An arginine on a helix of the target, a DUF2277 domain-containing protein, stands out in the binding site: both chains of the starting antibody Fv converge on it, surrounding it with two aromatic rings, an aspartate and a lysine. All structures and binding outcomes described here are predictions from modeled complexes, not measurements.

Target: MCRNITALRGLEPAATPEEIQAAALQYVRKVGGLSSISAATRPAVDEAVAEIAAATTRLLERLPERKVPPKTVPPLRRPEVVARLHAHD

Starting Fv: VH: EVQLVQSGAEVKKPGESLKISCKGSGYTFNLYGMGWVRQMPGKGLEWMGDIQPYNSKTTYSEKFKVQVTISADKSISTAYLQWSSLKASDTAMYYCARLRIMLIYGDDRYFDYWGQGTLVTVSS VL: DIVMTQTPLSLSVTPGQPASISCRSSQSLLDSEGFSYLHWYLQKPGQSPQLLIYKVSNRASGVPDRFSGSGSGTDFTLKISRVEAEDVGVYYCSQYLQGTSTFGQGTKVEIK

Backbone model:
Amino acid sequence: MCRNITALRGLEPAATPEEIQAAALQYVRKVGGLSSISAATRPAVDEAVAEIAAATTRLLERLPERKVPPKTVPPLRRPEVVARLHAHD
Amino acid sequence: EVQLVQSGAEVKKPGESLKISCKGSGYTFNLYGMGWVRQMPGKGLEWMGDIQPYNSKTTYSEKFKVQVTISADKSISTAYLQWSSLKASDTAMYYCARLRIMLIYGDDRYFDYWGQGTLVTVSS
Amino acid sequence: DIVMTQTPLSLSVTPGQPASISCRSSQSLLDSEGFSYLHWYLQKPGQSPQLLIYKVSNRASGVPDRFSGSGSGTDFTLKISRVEAEDVGVYYCSQYLQGTSTFGQGTKVEIK
Repeated sequence: MCRNITALRGLEPAATPEEIQAAALQYVRKVGGLSSISAATRPAVDEAVAEIAAATTRLLERLPERKVPPKTVPPLRRPEVVARLHAHD
Repeated sequence: EVQLVQSGAEVKKPGESLKISCKGSGYTFNLYGMGWVRQMPGKGLEWMGDIQPYNSKTTYSEKFKVQVTISADKSISTAYLQWSSLKASDTAMYYCARLRIMLIYGDDRYFDYWGQGTLVTVSS
Repeated sequence: DIVMTQTPLSLSVTPGQPASISCRSSQSLLDSEGFSYLHWYLQKPGQSPQLLIYKVSNRASGVPDRFSGSGSGTDFTLKISRVEAEDVGVYYCSQYLQGTSTFGQGTKVEIK
């Protein structure tokens, strides 16, 4: 997904695990120079995503509550993305 | 250190209700699911179902769907397995297991840490 | 449900010798991106199960490299290159490919 790294603090409803993991994955792919994820790279990517998502969750829990919601929404909340995810239910 | 600590052994009679618990610690509870697995005496492992505590989404094995209720209280990092009316055939060891969910991949699910088990004995 | 069939159901191994366990699924476990969702668990005597290998060939944290997994689609193998006393227990293959999870019957590994 494109700009998954975005403001997650103060969202209504609150940032979901999927949104936090998507941001973490975008960071890992960017830093790792990974245009795609192969069987050889997946274990390292998954470990990094898990650690970054955990740290991000702790950050969002510890920061003061935001009084005004962010102007942007995560890509996973866009109607076209939500519809695509539910098609796999 | 990831730990899953289950409630203690239970001795019950047929027809009684029961709710057993699994408390997770040492990790971000809402980033993972929690599954329940039955092991009847001398038998193998059977997946009963699991829950995503963040949104309470549950998935059940067809065998267990009407037999048990799976729930969670994310405020205390605890998942539950519950019977409204126990049968003698419910005598078994019950494990909770943390469900690794990489929702960004869709299908990437497995159980990476397991509780110590709760022995449930149902007899007249 | 996807049926998982393990062979053999029991295996007696001389210490230091290799062991091999087969797992077959009733349906392909392959997704559209070429990943198979087959996992292996070990339950040592008197203990809870523990994750051994996930997604066919990836060892869980702390699992020795004498354990390896292979296969694709419907046919999978767990190999122990040199069996040690601590490897005794029951080995289960398992799948979680969208919807439901199922386990194989288990393979009991013993030292003779």

Numbering is sequential along each chain. The arginine is target Arg42, and the site extends from it past target Asp46 to Thr57, and across to the helix bearing target Pro17 and Gln21. Each candidate is made from, and compared with, the best design so far, called the parent. Changes are carried forward only where stated.

## Candidate 1

Heavy-chain p.Tyr105Trp/light-chain p.Asn58Asp gives a poorer predicted binder. In the parent, heavy-chain Tyr105 in CDR-H3 lies against target Arg42, and light-chain Asn58 in CDR-L2 meets target Pro43. The candidate cannot be placed reliably, and the effects of the larger ring and the added negative charge cannot be separated.

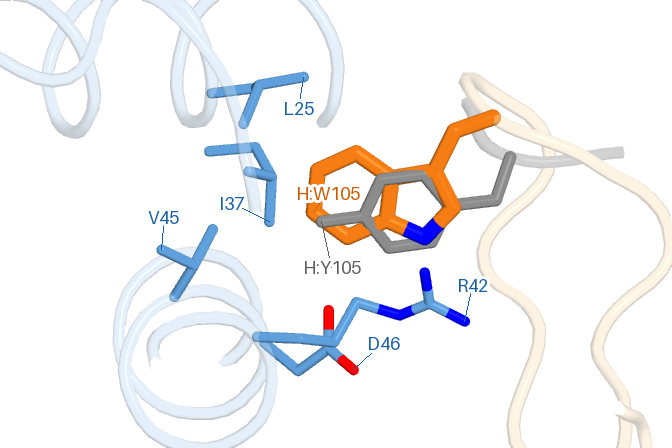
Heavy-chain p.Tyr105Trp is shown near target Ile37, Arg42 and Asp46, with the old side chain gray, the new one orange and target residues blue. Dashes in these pictures mark polar contacts in a single prediction; only those that persist from model to model count as bonds in the text.

## Candidate 2

Heavy-chain p.Leu31Asn is computed to be strongly unfavorable. This CDR-H1 leucine covers a nonpolar patch formed by target Pro17, Ala53 and Ala54. The new complex is uncertain, but an amide probably suits the patch poorly, since none of those side chains can hydrogen-bond to it.

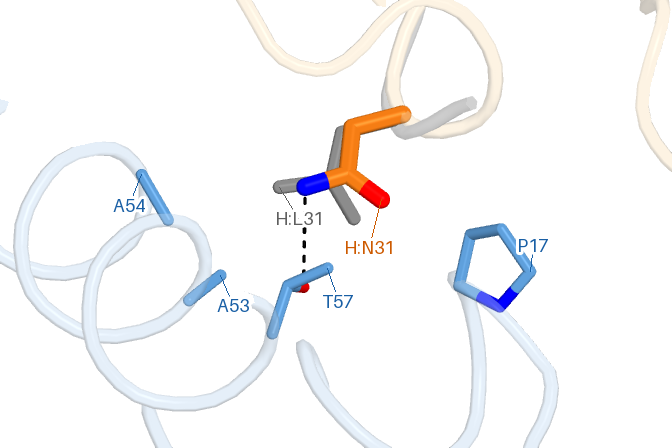
Heavy-chain p.Leu31Asn is shown with target Pro17, Ala53 and Ala54.

## Candidate 3

With heavy-chain p.Ile104Asn, the Fv is a poorer predicted binder. The isoleucine projects from CDR-H3 onto target Gln21, Ala22 and Leu25. No dependable geometry emerges for asparagine, although loss of hydrophobic contact along this helix is a plausible cause.

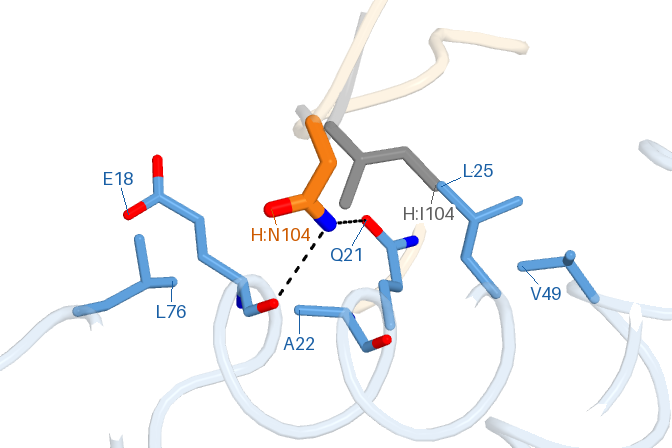
Heavy-chain p.Ile104Asn appears beside target Gln21, Ala22 and Leu25.

## Candidate 4

Heavy-chain p.Leu103Phe is computed to be about neutral. The CDR-H3 leucine touches target Glu18 and hydrogen-bonds through its backbone to target Gln21. Phenylalanine keeps both interactions and also rests against target Pro17 and Gln21, so a wider footprint does not in itself improve predicted binding.

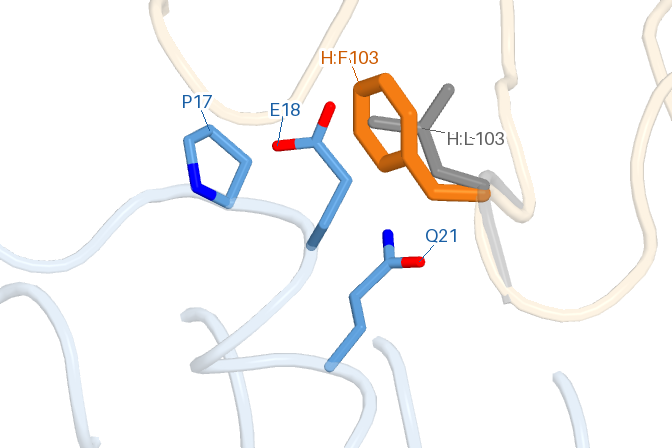
Heavy-chain p.Leu103Phe is drawn with target Pro17, Glu18 and Gln21.

## Candidate 5

Heavy-chain p.Arg100Lys leaves predicted binding essentially unchanged. The CDR-H3 arginine donates a hydrogen bond to the backbone of target Asp46, whereas lysine only grazes that residue. The bond appears dispensable, at least while the positive charge is retained.

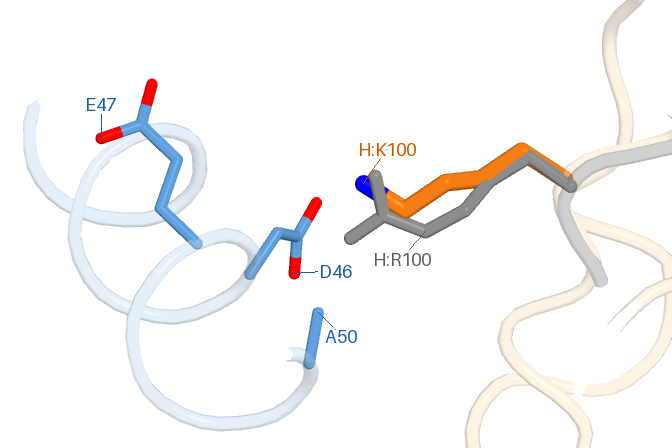
Heavy-chain p.Arg100Lys is shown near target Asp46, Glu47 and Ala50.

## Candidate 6

The pair heavy-chain p.Thr28Ile/light-chain p.Asn58Lys yields a comparable predicted binder. Heavy-chain Thr28 in CDR-H1 contacts target Thr57, and isoleucine adds target Ala54. The light-chain lysine meets target Pro43, as asparagine does. Elsewhere, target Arg42 exchanges its salt bridge with heavy-chain Asp108 for one with light-chain Asp31. The changes may each be neutral or may offset one another.

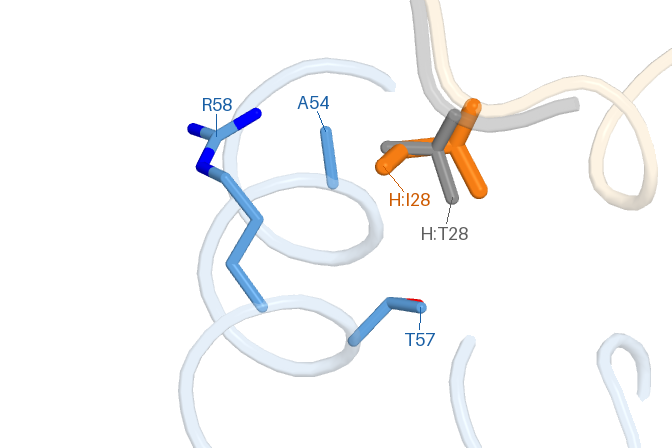
Heavy-chain p.Thr28Ile appears with target Ala54, Thr57 and Arg58.

## Candidate 7

Heavy-chain p.Met102Glu/p.Tyr105His produces a much poorer predicted binder. In the parent, the methionine rests on target Val49 and the tyrosine on target Arg42. The new arrangement is unresolved. Glutamate would bring a negative charge to a nonpolar spot near target Asp46, and histidine offers a smaller ring, so either could contribute.

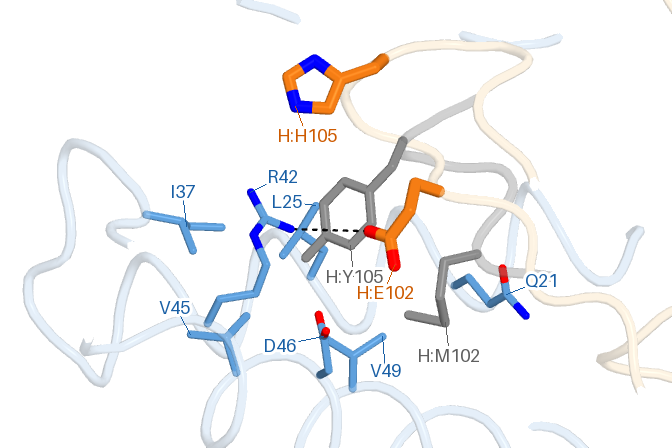
Heavy-chain p.Met102Glu/p.Tyr105His is shown with target Arg42, Asp46 and Val49.

## Candidate 8

Heavy-chain p.Thr28Asn is computed to be highly unfavorable. The parent's threonine touches target Thr57, but the candidate has no trustworthy placement. Because isoleucine is tolerated in candidate 6, the position may need some nonpolar surface, which threonine's methyl group supplies and an amide does not.

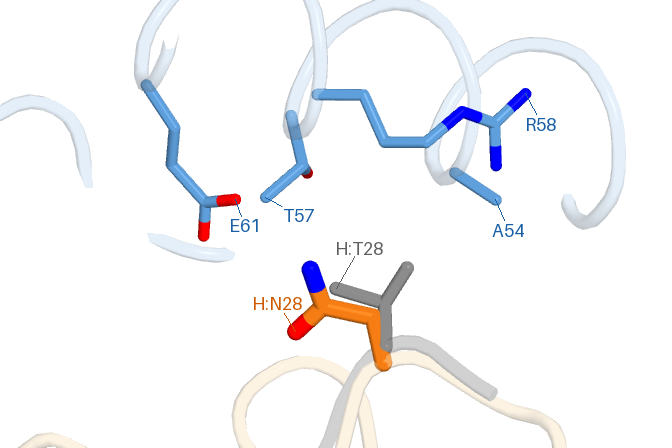
Heavy-chain p.Thr28Asn is drawn beside target Ala54, Thr57, Arg58 and Glu61.

## Candidate 9

Light-chain p.Lys55Arg gives a better predicted binder. The CDR-L2 lysine forms a salt bridge with target Asp46 while lying near the like charge of target Arg42. Arginine retains both features and also packs against Arg42. Flat guanidinium groups can stack despite their shared charge, which may explain the gain, even though heavy-chain Leu103 loses its backbone hydrogen bond to target Gln21. This candidate becomes the parent.

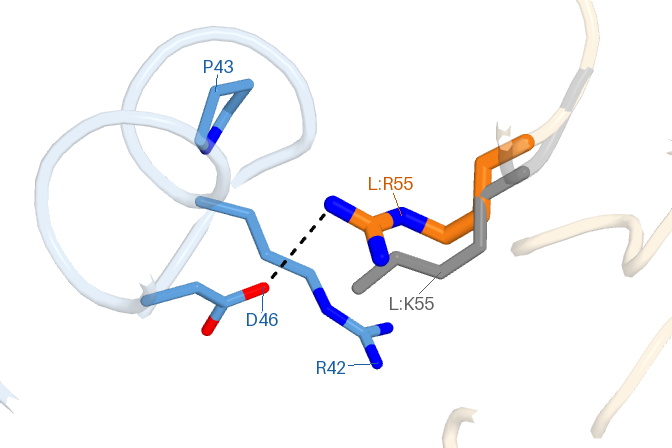
Light-chain p.Lys55Arg is shown with target Arg42, Pro43 and Asp46.

## Candidate 10

Heavy-chain p.Tyr54Asn makes the Fv a far poorer predicted binder. In the parent, this CDR-H2 tyrosine lies over target Thr16 and Pro17. The altered complex is too uncertain to read, but aromatic faces pair well with proline rings, and a short amide probably cannot replace that contact.

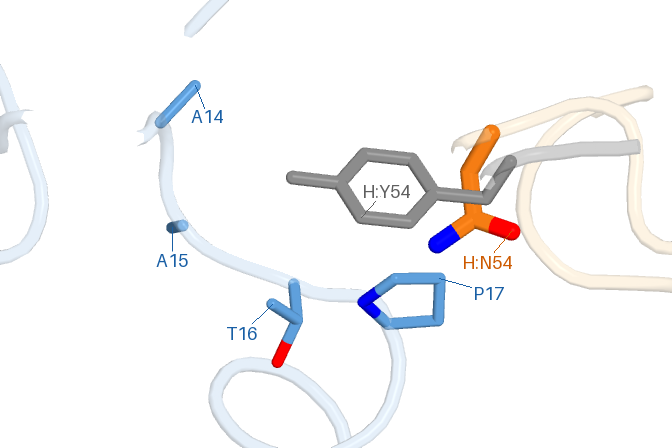
Heavy-chain p.Tyr54Asn appears near target Ala15, Thr16 and Pro17.

## Candidate 11

Heavy-chain p.Asn30Tyr is computed to be favorable. The CDR-H1 asparagine scarcely reaches target Pro17. Tyrosine contacts target Pro17 and Thr57 and hydrogen-bonds to the backbone of target Ala15 in the adjoining loop. Its ring and distal hydroxyl seem well matched to a place where nonpolar surface borders accessible backbone. The change joins light-chain p.Lys55Arg in the parent.

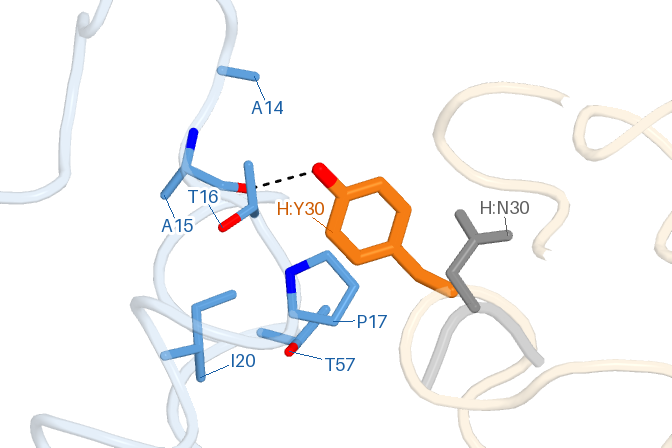
Heavy-chain p.Asn30Tyr is shown with target Ala15, Pro17 and Thr57.

## Candidate 12

The heavy-chain p.Tyr105Val candidate is a much poorer predicted binder. Tyrosine's packing against target Arg42 disappears, and valine instead makes a hydrogen bond to that residue through its own backbone. A short, branched side chain apparently cannot replace the broad surface that a ring presents to arginine.

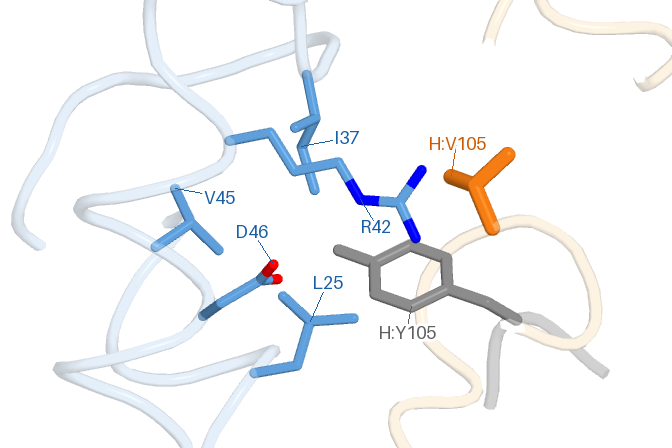
Heavy-chain p.Tyr105Val is drawn with target Ile37, Arg42 and Val45.

## Candidate 13

Together, heavy-chain p.Tyr54Met/light-chain p.Tyr37Gln is computed to be strongly unfavorable. The parent's heavy-chain tyrosine covers target Thr16 and Pro17, while its light-chain tyrosine, in CDR-L1, hydrogen-bonds to target Arg42. No reliable complex is obtained. The result agrees with a need for the heavy-chain ring, as in candidate 10, but the light-chain change may also contribute.

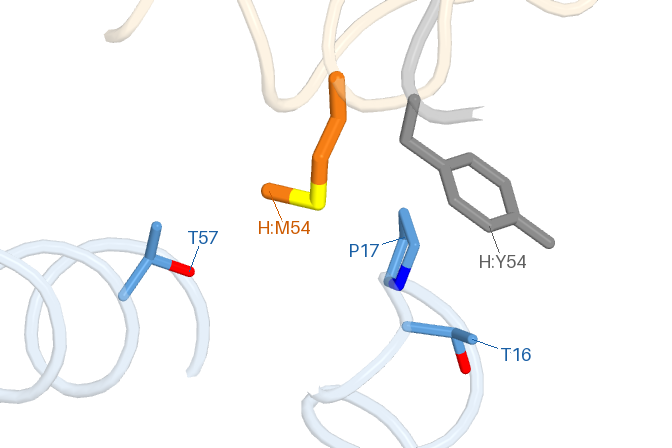
Heavy-chain p.Tyr54Met appears beside target Thr16, Pro17 and Thr57.

## Candidate 14

Heavy-chain p.Leu31Val/light-chain p.Arg55Asn yields a far poorer predicted binder. In the parent, the leucine spans target Pro17, Ala53 and Ala54, and the arginine engages target Arg42 and Asp46. The new contacts are uncertain. Valine may be too short, and asparagine cannot form the salt bridge, but neither effect is isolated.

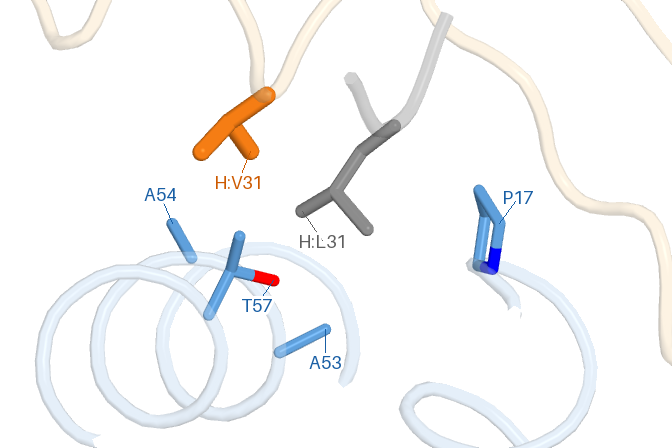
Heavy-chain p.Leu31Val is shown near target Pro17, Ala53 and Ala54.

## Candidate 15

Heavy-chain p.Leu103Thr is computed to be very unfavorable. Leucine contacts only target Glu18 in this parent, and the candidate cannot be positioned with confidence, so the contacts do not explain so large a loss. Given that phenylalanine is tolerated, a small, polar, beta-branched residue may provide too little surface or distort CDR-H3.

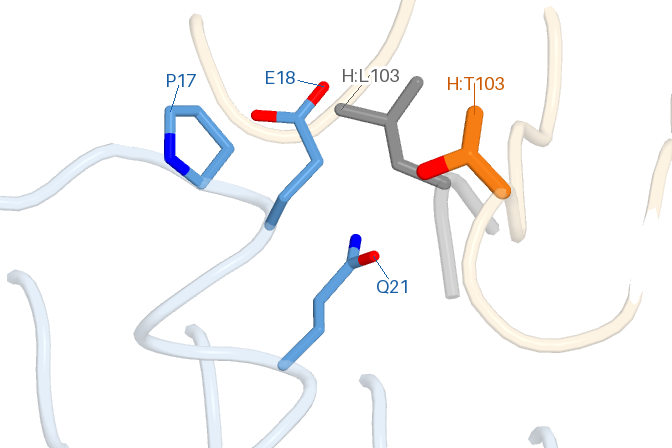
Heavy-chain p.Leu103Thr is drawn with target Pro17, Glu18 and Gln21.

## Candidate 16

Light-chain p.Asn58Tyr results in a poorer predicted binder. Asparagine only brushes target Pro43, whereas tyrosine lies against it and hydrogen-bonds to the backbone of target Ala39. Heavy-chain Tyr30 also gains contact with target Thr16. However, light-chain Arg55 no longer packs against target Arg42, a loss that may outweigh these additions.

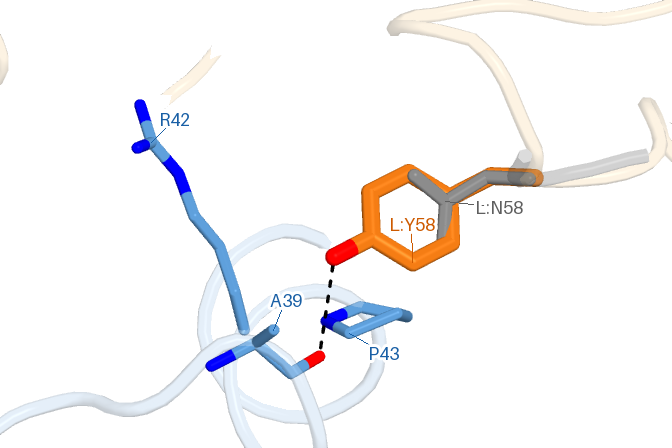
Light-chain p.Asn58Tyr appears with target Ala39, Arg42 and Pro43.

## Candidate 17

With heavy-chain p.Thr28Phe/p.Leu103Tyr, the Fv is a better predicted binder. Heavy-chain Thr28 touches target Ala54 and Thr57 in this parent, and phenylalanine extends along the helix to target Arg58 and Glu61 as well. Heavy-chain Tyr103 keeps leucine's contact with target Glu18, adds target Pro17 and Gln21, and restores the backbone hydrogen bond to Gln21.

Neighboring contacts shift too. Heavy-chain Tyr30 gains packing with target Ala15 and Thr16 but leaves Thr57, heavy-chain Leu31 leaves target Ala54, and heavy-chain Met102 reaches target Asp46. Broader coverage of both helices plausibly explains the improvement, although neither change can be credited alone. Both are carried forward.

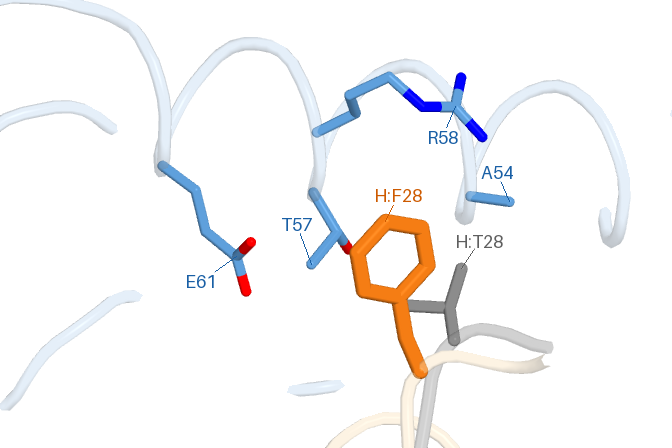
Heavy-chain p.Thr28Phe is shown with target Ala54, Thr57, Arg58 and Glu61.

## Candidate 18

Heavy-chain p.Leu31Gly/p.Arg100Lys is computed to be highly unfavorable. The parent's leucine sits on target Pro17 and Ala53, and its arginine hydrogen-bonds to the backbone of target Asp46. The candidate has no well-defined binding mode. Since the lysine change alone is about neutral in an earlier parent, the likelier cause is glycine, which removes the side chain and may loosen CDR-H1.

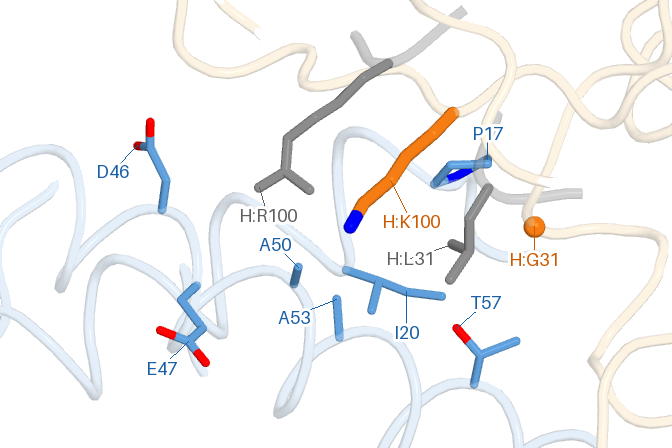
Heavy-chain p.Leu31Gly/p.Arg100Lys is drawn with target Pro17, Asp46 and Ala53.

## Final design

Candidate 17 is the best design overall and a far better predicted binder than the starting Fv, although its modeled interface is only moderately certain. It carries heavy-chain p.Thr28Phe/p.Asn30Tyr/p.Leu103Tyr and light-chain p.Lys55Arg.

Final Fv: VH: EVQLVQSGAEVKKPGESLKISCKGSGYFFYLYGMGWVRQMPGKGLEWMGDIQPYNSKTTYSEKFKVQVTISADKSISTAYLQWSSLKASDTAMYYCARLRIMYIYGDDRYFDYWGQGTLVTVSS VL: DIVMTQTPLSLSVTPGQPASISCRSSQSLLDSEGFSYLHWYLQKPGQSPQLLIYRVSNRASGVPDRFSGSGSGTDFTLKISRVEAEDVGVYYCSQYLQGTSTFGQGTKVEIK

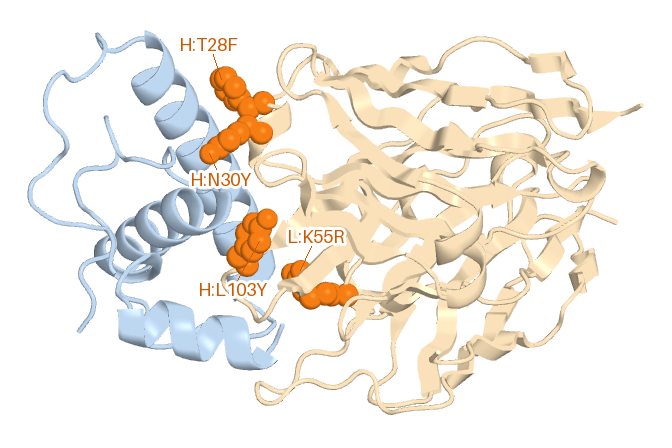
The final complex is shown with the target pale blue, the binder pale orange and the side chains that differ from the start as orange spheres.

## Preferences of the site

Around target Pro17 and the neighboring helix faces, the predictions favor aromatic and aliphatic cover. Heavy-chain Tyr30, Leu31 and Tyr54 surround the proline, with Tyr30 also hydrogen-bonding to the adjacent target backbone. Heavy-chain Ile104 meets target Leu25, and heavy-chain Met102 meets target Val49. Heavy-chain positions 28 and 103 appear to need nonpolar surface and do best, among the combinations tried, as phenylalanine and tyrosine together.

At target Arg42 and Asp46, the predictions favor tyrosine at heavy-chain position 105 and arginine at light-chain position 55, which combines packing with a salt bridge. Light-chain Phe35 and heavy-chain Asp108 also engage target Arg42, although neither is varied. Heavy-chain position 100 accepts either arginine or lysine.

The predictions argue against asparagine at heavy-chain positions 28, 31, 54 and 104, threonine at 103 and valine at 105. They also disfavor tyrosine at light-chain position 58, where new peripheral contacts come with a loss of packing against target Arg42.